Designing a minibinder against Streptomyces GrpE

A histidine stands out among the leucines and valines of this site on Streptomyces GrpE, a polar ring on a largely hydrophobic surface formed by two helices. The binder is an 89-residue helical miniprotein. All the structures and binding effects described here are computed predictions, and none has been measured.

Target sequence: MQRDRLAIREIAVANVLSGLLPVLDAIDRAREHGEVTGGLKAVADVLENHLAGLGLETVGMPGEPFDPTRHEAVTHELSDTVQQPTCATVLRRGYRVGDQLLRPAQVSVAEPPDRETSQQPPSHPA

Starting binder: MDEIFREIAEELIAVLILIRQFLRNPKMSPKEIREEFRRRFRRINRLYRRADSEFARELLEPIRDFLVKVRAFMLRRAEEREEEEEEER

This is the structural model for those sequences.
């Protein structure tokens, strides 16, 4: 039963790594403020590579199609540049280990506008 | 702040390397695991006392919880291995 043993190992790894999510969020906040640069960026990259080696995968990337099994929509916005509901902004990254979703990503969803108004007055889109 | 954050990340990296090595070759005894983590908790506690910001302390608290989980996982695995070896012998 090789698949069952791999799934049990994935569950054990997921349980252990779930404790790091607040640390990963803190690193993300530091990146947003431009505080992860130079040597510190290199160390953070190495950390993330080791997490990937344990099977940790990020969930939630801008431009990714919205998937309610992996993403939690926090807000919605209209966009002329998307053909389907799409993750516009990732507010908090999700994570998984193999088939084990540790948490969904929290995202802003961009949706195509309604086609009912085919010709609009001359105004600038927001 | 950058220095304490770098030290925190390096401690995490060391633990992740330890986990990968253990999963590949789980030869550490329960005694060795307890001694290893005693040293690691000592280092984390030293970082906590050196932290001069609430942010650094808020990082270190979930890291302590993570270390507890890793230690428990490794001990359980090592104890299971010793029991299997005794039964097969």
């Amino acid at each position: 039963m090789q698949r069952d043993r791999l799934a049990i190992r994935e569950i054990a790894v997921a349980n252990v790594l779930s404790g790091l999510l607040p640390v990963l969020d803190a690193i993300d906040r530091a990146r947003e403020h431009g505080e992860v640069t130079g040597g510190l960026k290199a160390v953070a990259d190495v950390l993330e590579n080791h997490l990937a080696g344990l099977g940790l995968e990020t969930v939630g990337m801008p431009g990714e199609p919205f998937d309610p099994t992996r993403h939690e929509a926090v807000t919605h916005e209209l966009s002329d540049t998307v053909q389907q509901p799409t993750c516009a902004t990732v507010l908090r990254r999700g994570y998984r280990v193999g088939d084990q979703l540790l948490r969904p990503a929290q995202v802003s969803v961009a949706e195509p506008p309604d086609r009912e108004t085919s010709q609009q007055p001359p105004s600038h889109p927001a | 702040m950058d220095e304490i954050f770098r030290e925190i990340a390096e401690e995490l990296i060391a633990v992740l390397i330890l986990i990968r090595q253990f999963l590949r070759n789980p030869k550490m005894s329960p005694k060795e695991i307890r001694e290893e983590f005693r040293r690691r908790f000592r280092r984390i506690n030293r970082l906590y006392r050196r932290a001069d910001s609430e942010f650094a302390r808020e990082l270190l608290e979930p890291i302590r919880d993570f270390l507890v989980k890793v230690r428990a996982f490794m001990l359980r695995r090592a104890e299971e291995r010793e029991e299997e070896e005794e039964e097969e012998r």

At the outset, binder helix 1 runs along the target from L40 past that histidine, H50, to L54, while binder helix 3 covers the stretch from A12 to A26. Each design mutates the current lead, initially the starting binder, and is compared with it.

1. V70Q replaces a binder valine on helix 3 that only grazes target V16. Swapping in the glutamine is predicted to leave a far weaker binder. Q70 makes fuller contact with target V16, but binder F73 loses that residue and binder L16 loses target L54. A polar amide probably sits poorly against this hydrophobic patch and disturbs its neighbours.

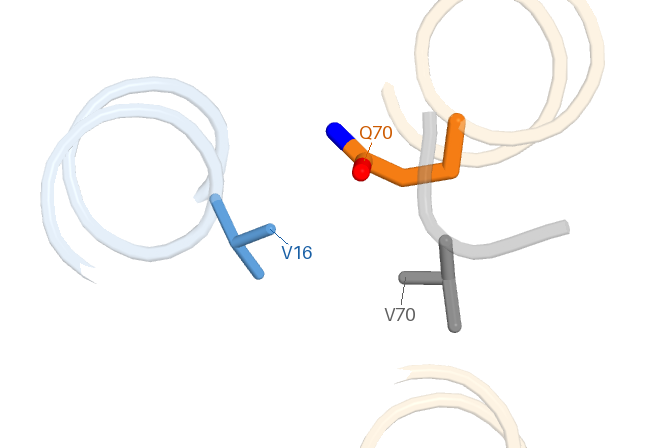
V70Q beside target V16, with the old side chain in gray, the new one in orange and the target in blue. Throughout, dashed lines are the polar contacts of just the one model drawn; the text goes by what most predictions agree on, which may be fewer bonds.

2. F5M and F73Y change opposite ends of the interface, where binder F5 rests on target I27 and L40, and binder F73 on target A12 and V16. In this variant, predicted recognition of the target is poorer than in the current lead. M5 keeps L40 but loses I27, Y73 keeps both partners, and binder L23 picks up target V13. The lost ring or the added hydroxyl could be responsible, and the pair cannot be separated.

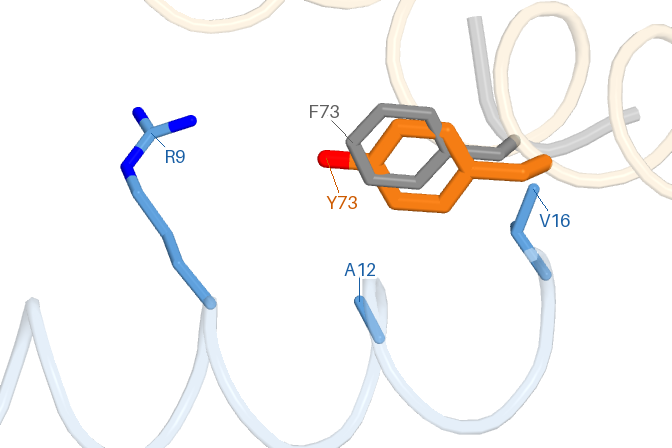
F73Y with target R9, A12 and V16.

3. D2E lengthens a binder aspartate that brushes target L40, and F55A removes a ring lying against target A26. Probably, the pair leaves the binder holding the target much less tightly. The modelled complex is too uncertain to read contacts from. Stripping helix 3 of a large hydrophobic group is a plausible cause, but D2E may share the blame.

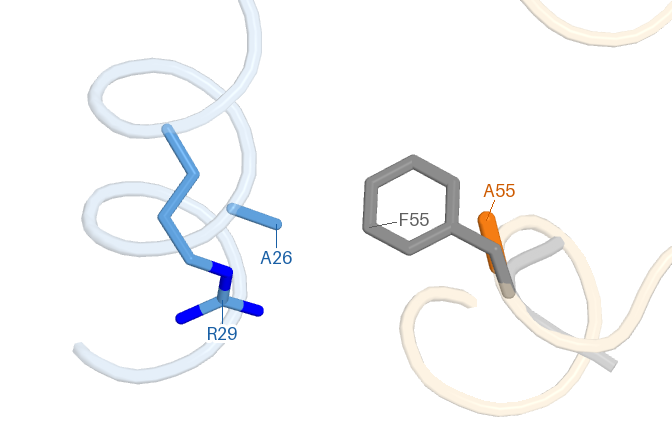
F55A near target A26 and R29, with the variant laid onto the earlier design's pose.

4. F55W enlarges that same ring over target A26. It is expected to leave the complex about as strong as before. The tryptophan gives up A26 and reaches target R29, A30, H33 and E35. This looks like an even trade at the rim, where there is room for bulk but little reward for it.

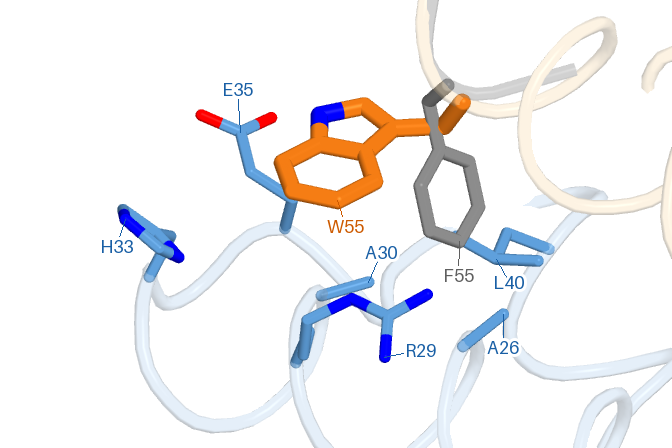
F55W with target A26, R29, A30, H33, E35 and L40, the old binder laid onto the new pose.

5. F55T puts a small polar residue in place of the ring on target A26. Here we'd expect binding on par with the current lead's. T55 hydrogen bonds to E35 in a target loop, while binder L59 gains target I27 and binder L16 loses target L54. So position 55 need not be aromatic, perhaps because a hydrogen bond, which an alanine side chain cannot make, compensates for the lost packing.

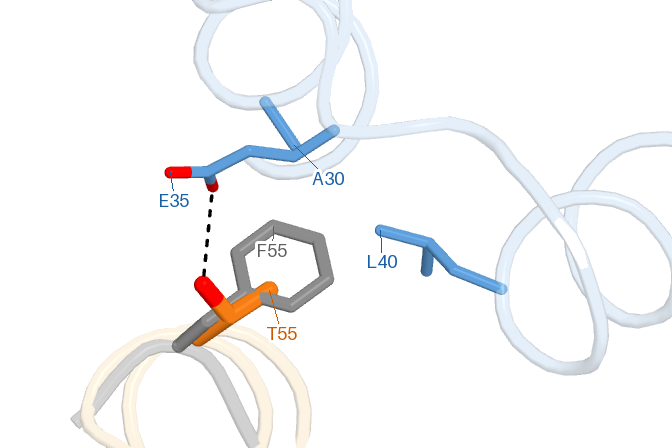
F55T with target A30, E35 and L40, the old binder laid onto the new pose.

6. I19F alters a binder isoleucine on helix 1 that touches target L54. The computed effect on binding is favorable. F19 keeps L54 and also reaches target V16, and binder L23 comes against target V13. The longer, flat side chain appears to bridge the two target helices and bury hydrophobic surface on both. This design becomes the current lead.

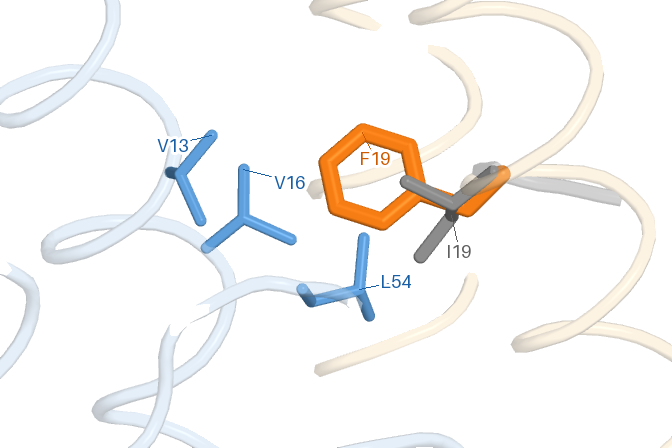
I19F with target V13, V16 and L54.

7. L16E places an acid where a binder leucine nestles among target L47, H50 and L51. Swapping it in should, by the prediction, give a much weaker binder, and no reliable bound arrangement emerges. The likely problem is the cost of stripping water from a carboxylate between leucines, which the nearby histidine seems unable to repay.

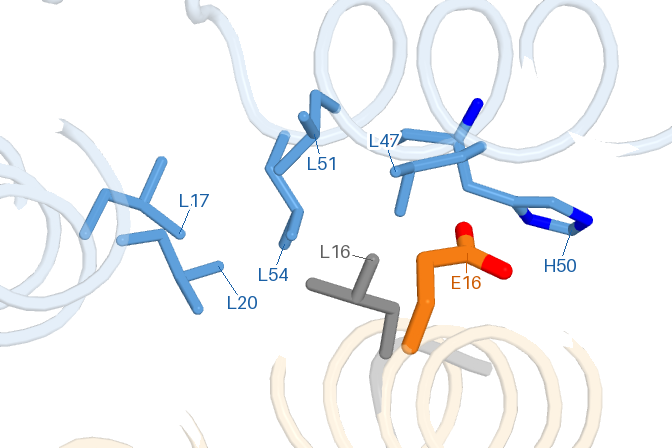
L16E among target L17, L20, L47, H50, L51 and L54, with the variant laid onto the earlier design's pose.

8. I13T and L16W come together. Binder I13 lies on target V46 and L47, and binder L16 on target L47, H50 and L51. Modelled recognition of the target is roughly equal to the current lead's. T13 barely reaches V46, while W16 contacts target L17, H50, L51 and L54 and hydrogen bonds to H50. The binder shifts, so its N-terminal end meets target G38 and G39, while its L12, I17 and R20 let go of target L20, H50 and G53, respectively. The gains and losses seem to cancel.

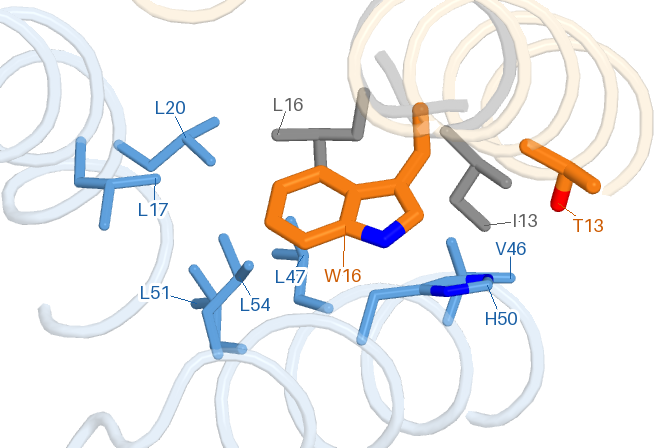
L16W and I13T with target L17, L20, V46, L47, H50, L51 and L54.

9. K69I changes a helix 3 lysine that, in the current lead, leans on target V16. This probably leaves the binder gripping the target far less tightly. I69 still touches V16, binder A9 and F66 gain target V43 and G19, and binder L59 loses target V23. Those changes hardly explain so large a drop. Lysine may suit this spot because its chain can cover the valine while its amine reaches water or the polar groups around target N15 and S18.

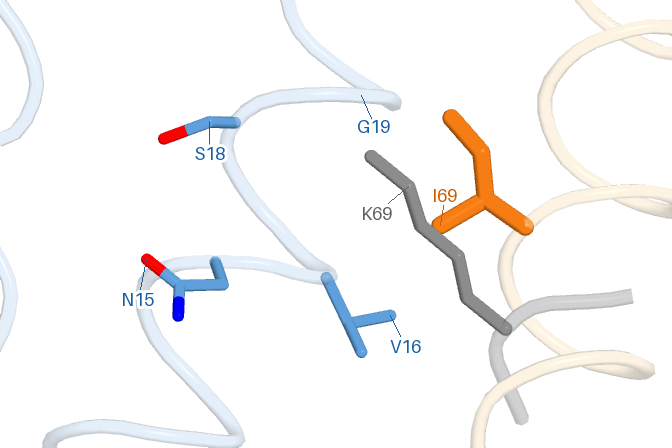
K69I with target N15, V16, S18 and G19.

10. R20Y replaces a binder arginine that hydrogen bonds to target H50 and lies across G53 and L54. It is expected to weaken the complex greatly. Y20 retains only L54, and binder I13 loses target L47, although binder A9, F55 and K69 find new contacts. A rigid ring apparently cannot both cover the leucine and reach the histidine as a long, flexible side chain does.

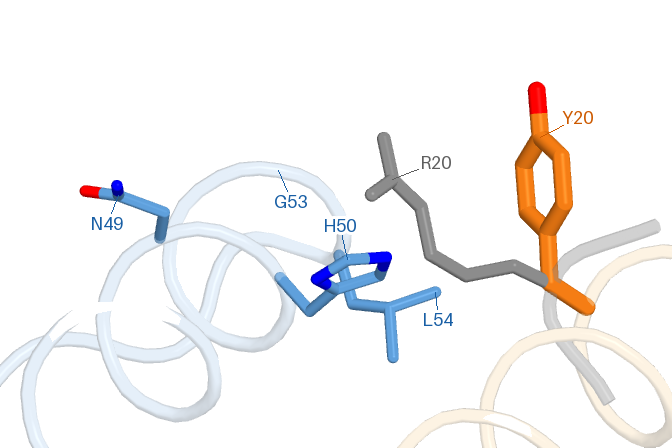
R20Y with target N49, H50, G53 and L54.

11. F19Y adds a hydroxyl to the binder ring spanning target V16 and L54. We'd expect binding to be weaker than the current lead's. Y19 keeps both partners, and binder K69 even gains a hydrogen bond to the backbone of target N15, so the contacts do not account for the loss. The hydroxyl may be poorly satisfied in these hydrophobic surroundings.

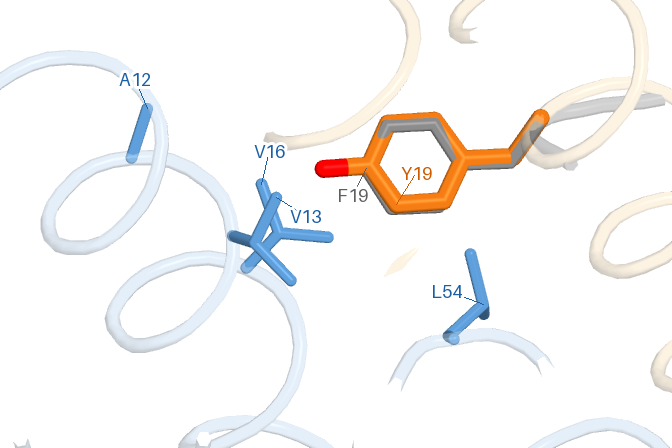
F19Y with target A12, V13, V16 and L54.

12. F5Q is now combined with F19Y. In the current lead, binder F5 touches target L40, and binder F19 touches target V16 and L54. The predicted effect on binding is about neutral. Q5 makes no lasting contact, Y19 keeps its partners, binder K69 hydrogen bonds to target S18, and binder L23 loses target V13. Since F19Y alone fared worse, F5Q seems to offset it, for reasons the contacts leave unclear. Any penalty for the tyrosine depends on context, and the ring at position 5 is dispensable here.

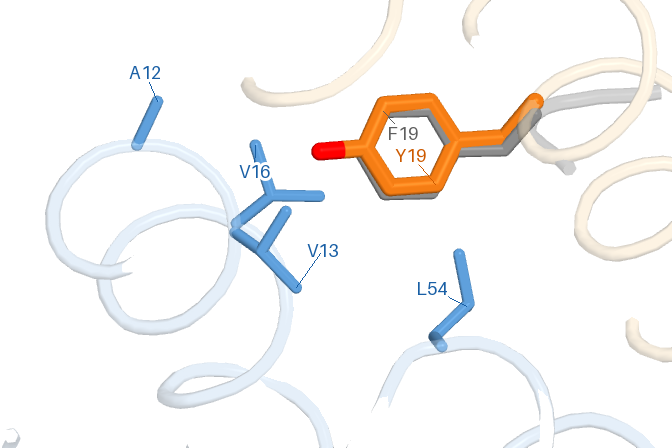
F19Y, in the design that also carries F5Q, with target A12, V13, V16 and L54.

13. L16V shortens the binder leucine among target L47, H50 and L51, and R20K replaces the arginine that hydrogen bonds to H50 and covers G53 and L54. Together they are predicted to make a stronger binder. Binder V16 keeps H50 and L51, while K20 preserves the hydrogen bond and lies against both H50 and L54. Binder A9 gains target V43, and binder F5 loses target L40. Slimmer side chains may let helix 1 settle better around the histidine, though neither mutation can be credited alone. Both are carried into the new lead.

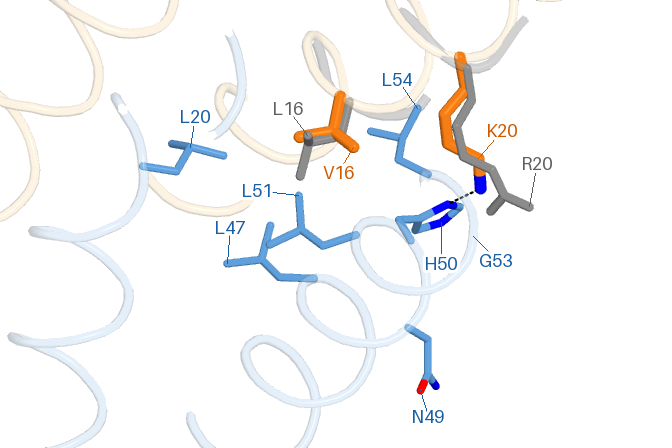
L16V and R20K with target L20, L47, N49, H50, L51, G53 and L54.

14. V16A trims the binder's new valine, which sits against target H50 and L51. Computed recognition of the target is poorer than in the current lead. The alanine only skims H50, L51 and L54. A single methyl group is probably too small to fill the space that valine occupies.

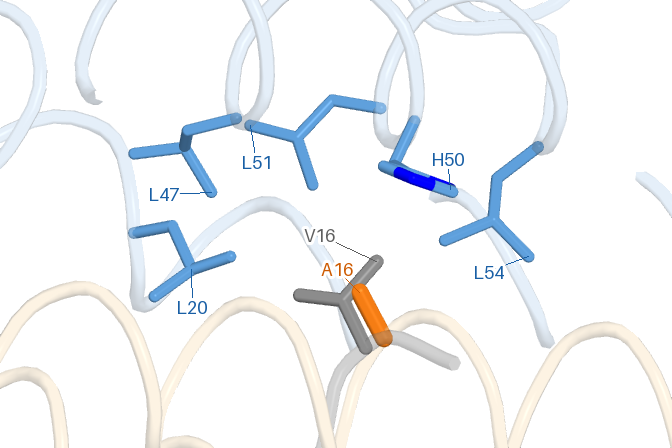
Binder V16A with target L20, L47, H50, L51 and L54.

15. I13V takes a methyl group from the binder isoleucine on target V46 and L47. It probably leaves the binder holding on about as tightly. The valine keeps L47 but loses V46, and binder F19 loses target V13. Meanwhile binder M1, F5 and E10 pick up target E35, L40 and V43, respectively. Small adjustments along the helix seem to absorb the change, and the current lead keeps its isoleucine.

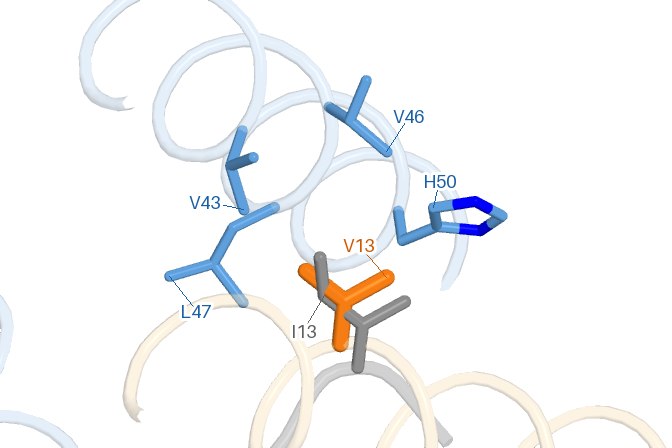
I13V with target V43, V46, L47 and H50.

16. A9L enlarges a binder alanine that touches only target V43. It is expected to strengthen the complex. L9 contacts target I27, V43 and A44, while binder F5 regains target I27 and L40, and binder R6 meets V43. The leucine appears to fill a vacant hydrophobic space between the target helices and steady the start of helix 1. This design takes over as the current lead.

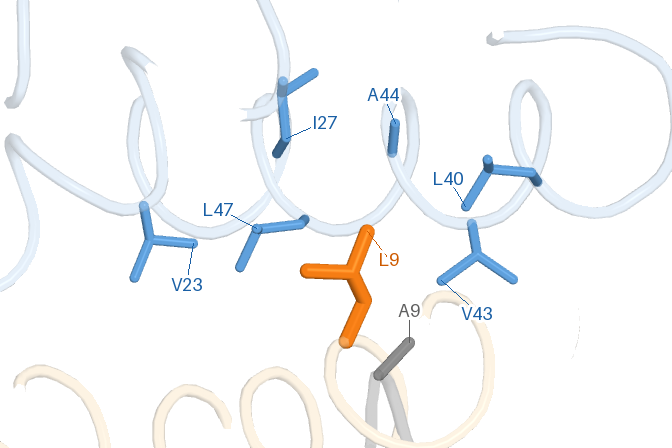
A9L with target V23, I27, L40, V43, A44 and L47.

17. L12F substitutes a ring for the binder leucine lying between target L20 and L47. We'd expect binding far weaker than the current lead's. F12 keeps both partners and adds target V23, so no lost contact explains the result. Most likely leucine already fills this central space, and the ring crowds it.

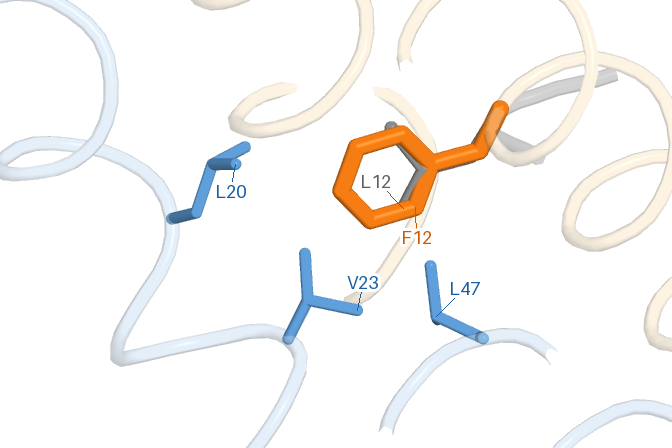
L12F with target L20, V23 and L47.

The best design overall is the one from paragraph 16, carrying A9L, L16V, I19F and R20K. It is predicted to bind far better than the starting binder, and its interface is modelled with confidence.

Final binder: MDEIFREILEELIAVVILFKQFLRNPKMSPKEIREEFRRRFRRINRLYRRADSEFARELLEPIRDFLVKVRAFMLRRAEEREEEEEEER

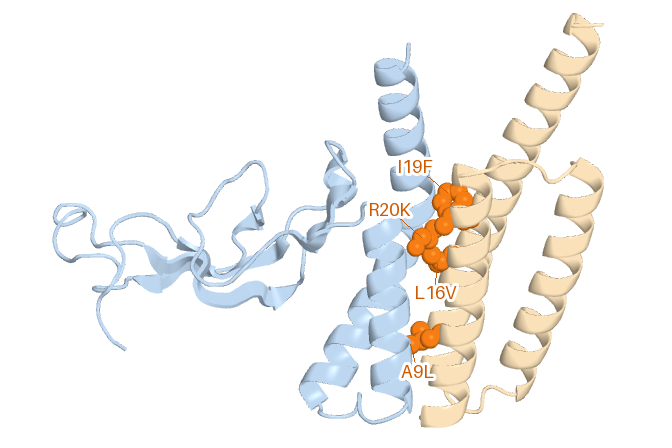
The final complex, with the target in pale blue, the binder in pale orange and the side chains that differ from the start as orange spheres.

For this target, the predictions favor a hydrophobic stripe on binder helix 1, sized position by position. Leucine at 9 and phenylalanine at 19 each bridge the target helices, at I27 and V43 and at V16 and L54, respectively. Between them, position 12 favors leucine against target L20 and L47, and position 13 accepts isoleucine or valine. Around target H50, the favored pair is valine at 16 and lysine at 20, which combines hydrophobic packing with a hydrogen bond.

On helix 3, binder L59, P62, I63 and F66, none of them varied, cover the target from V16 to A26. The predictions favor keeping lysine at 69 and valine at 70, while the outlying positions 5 and 55 allow some latitude. They argue against a charge or an alanine at 16, a ring at 12 or 20, isoleucine at 69, glutamine at 70 and, less firmly, tyrosine at 19.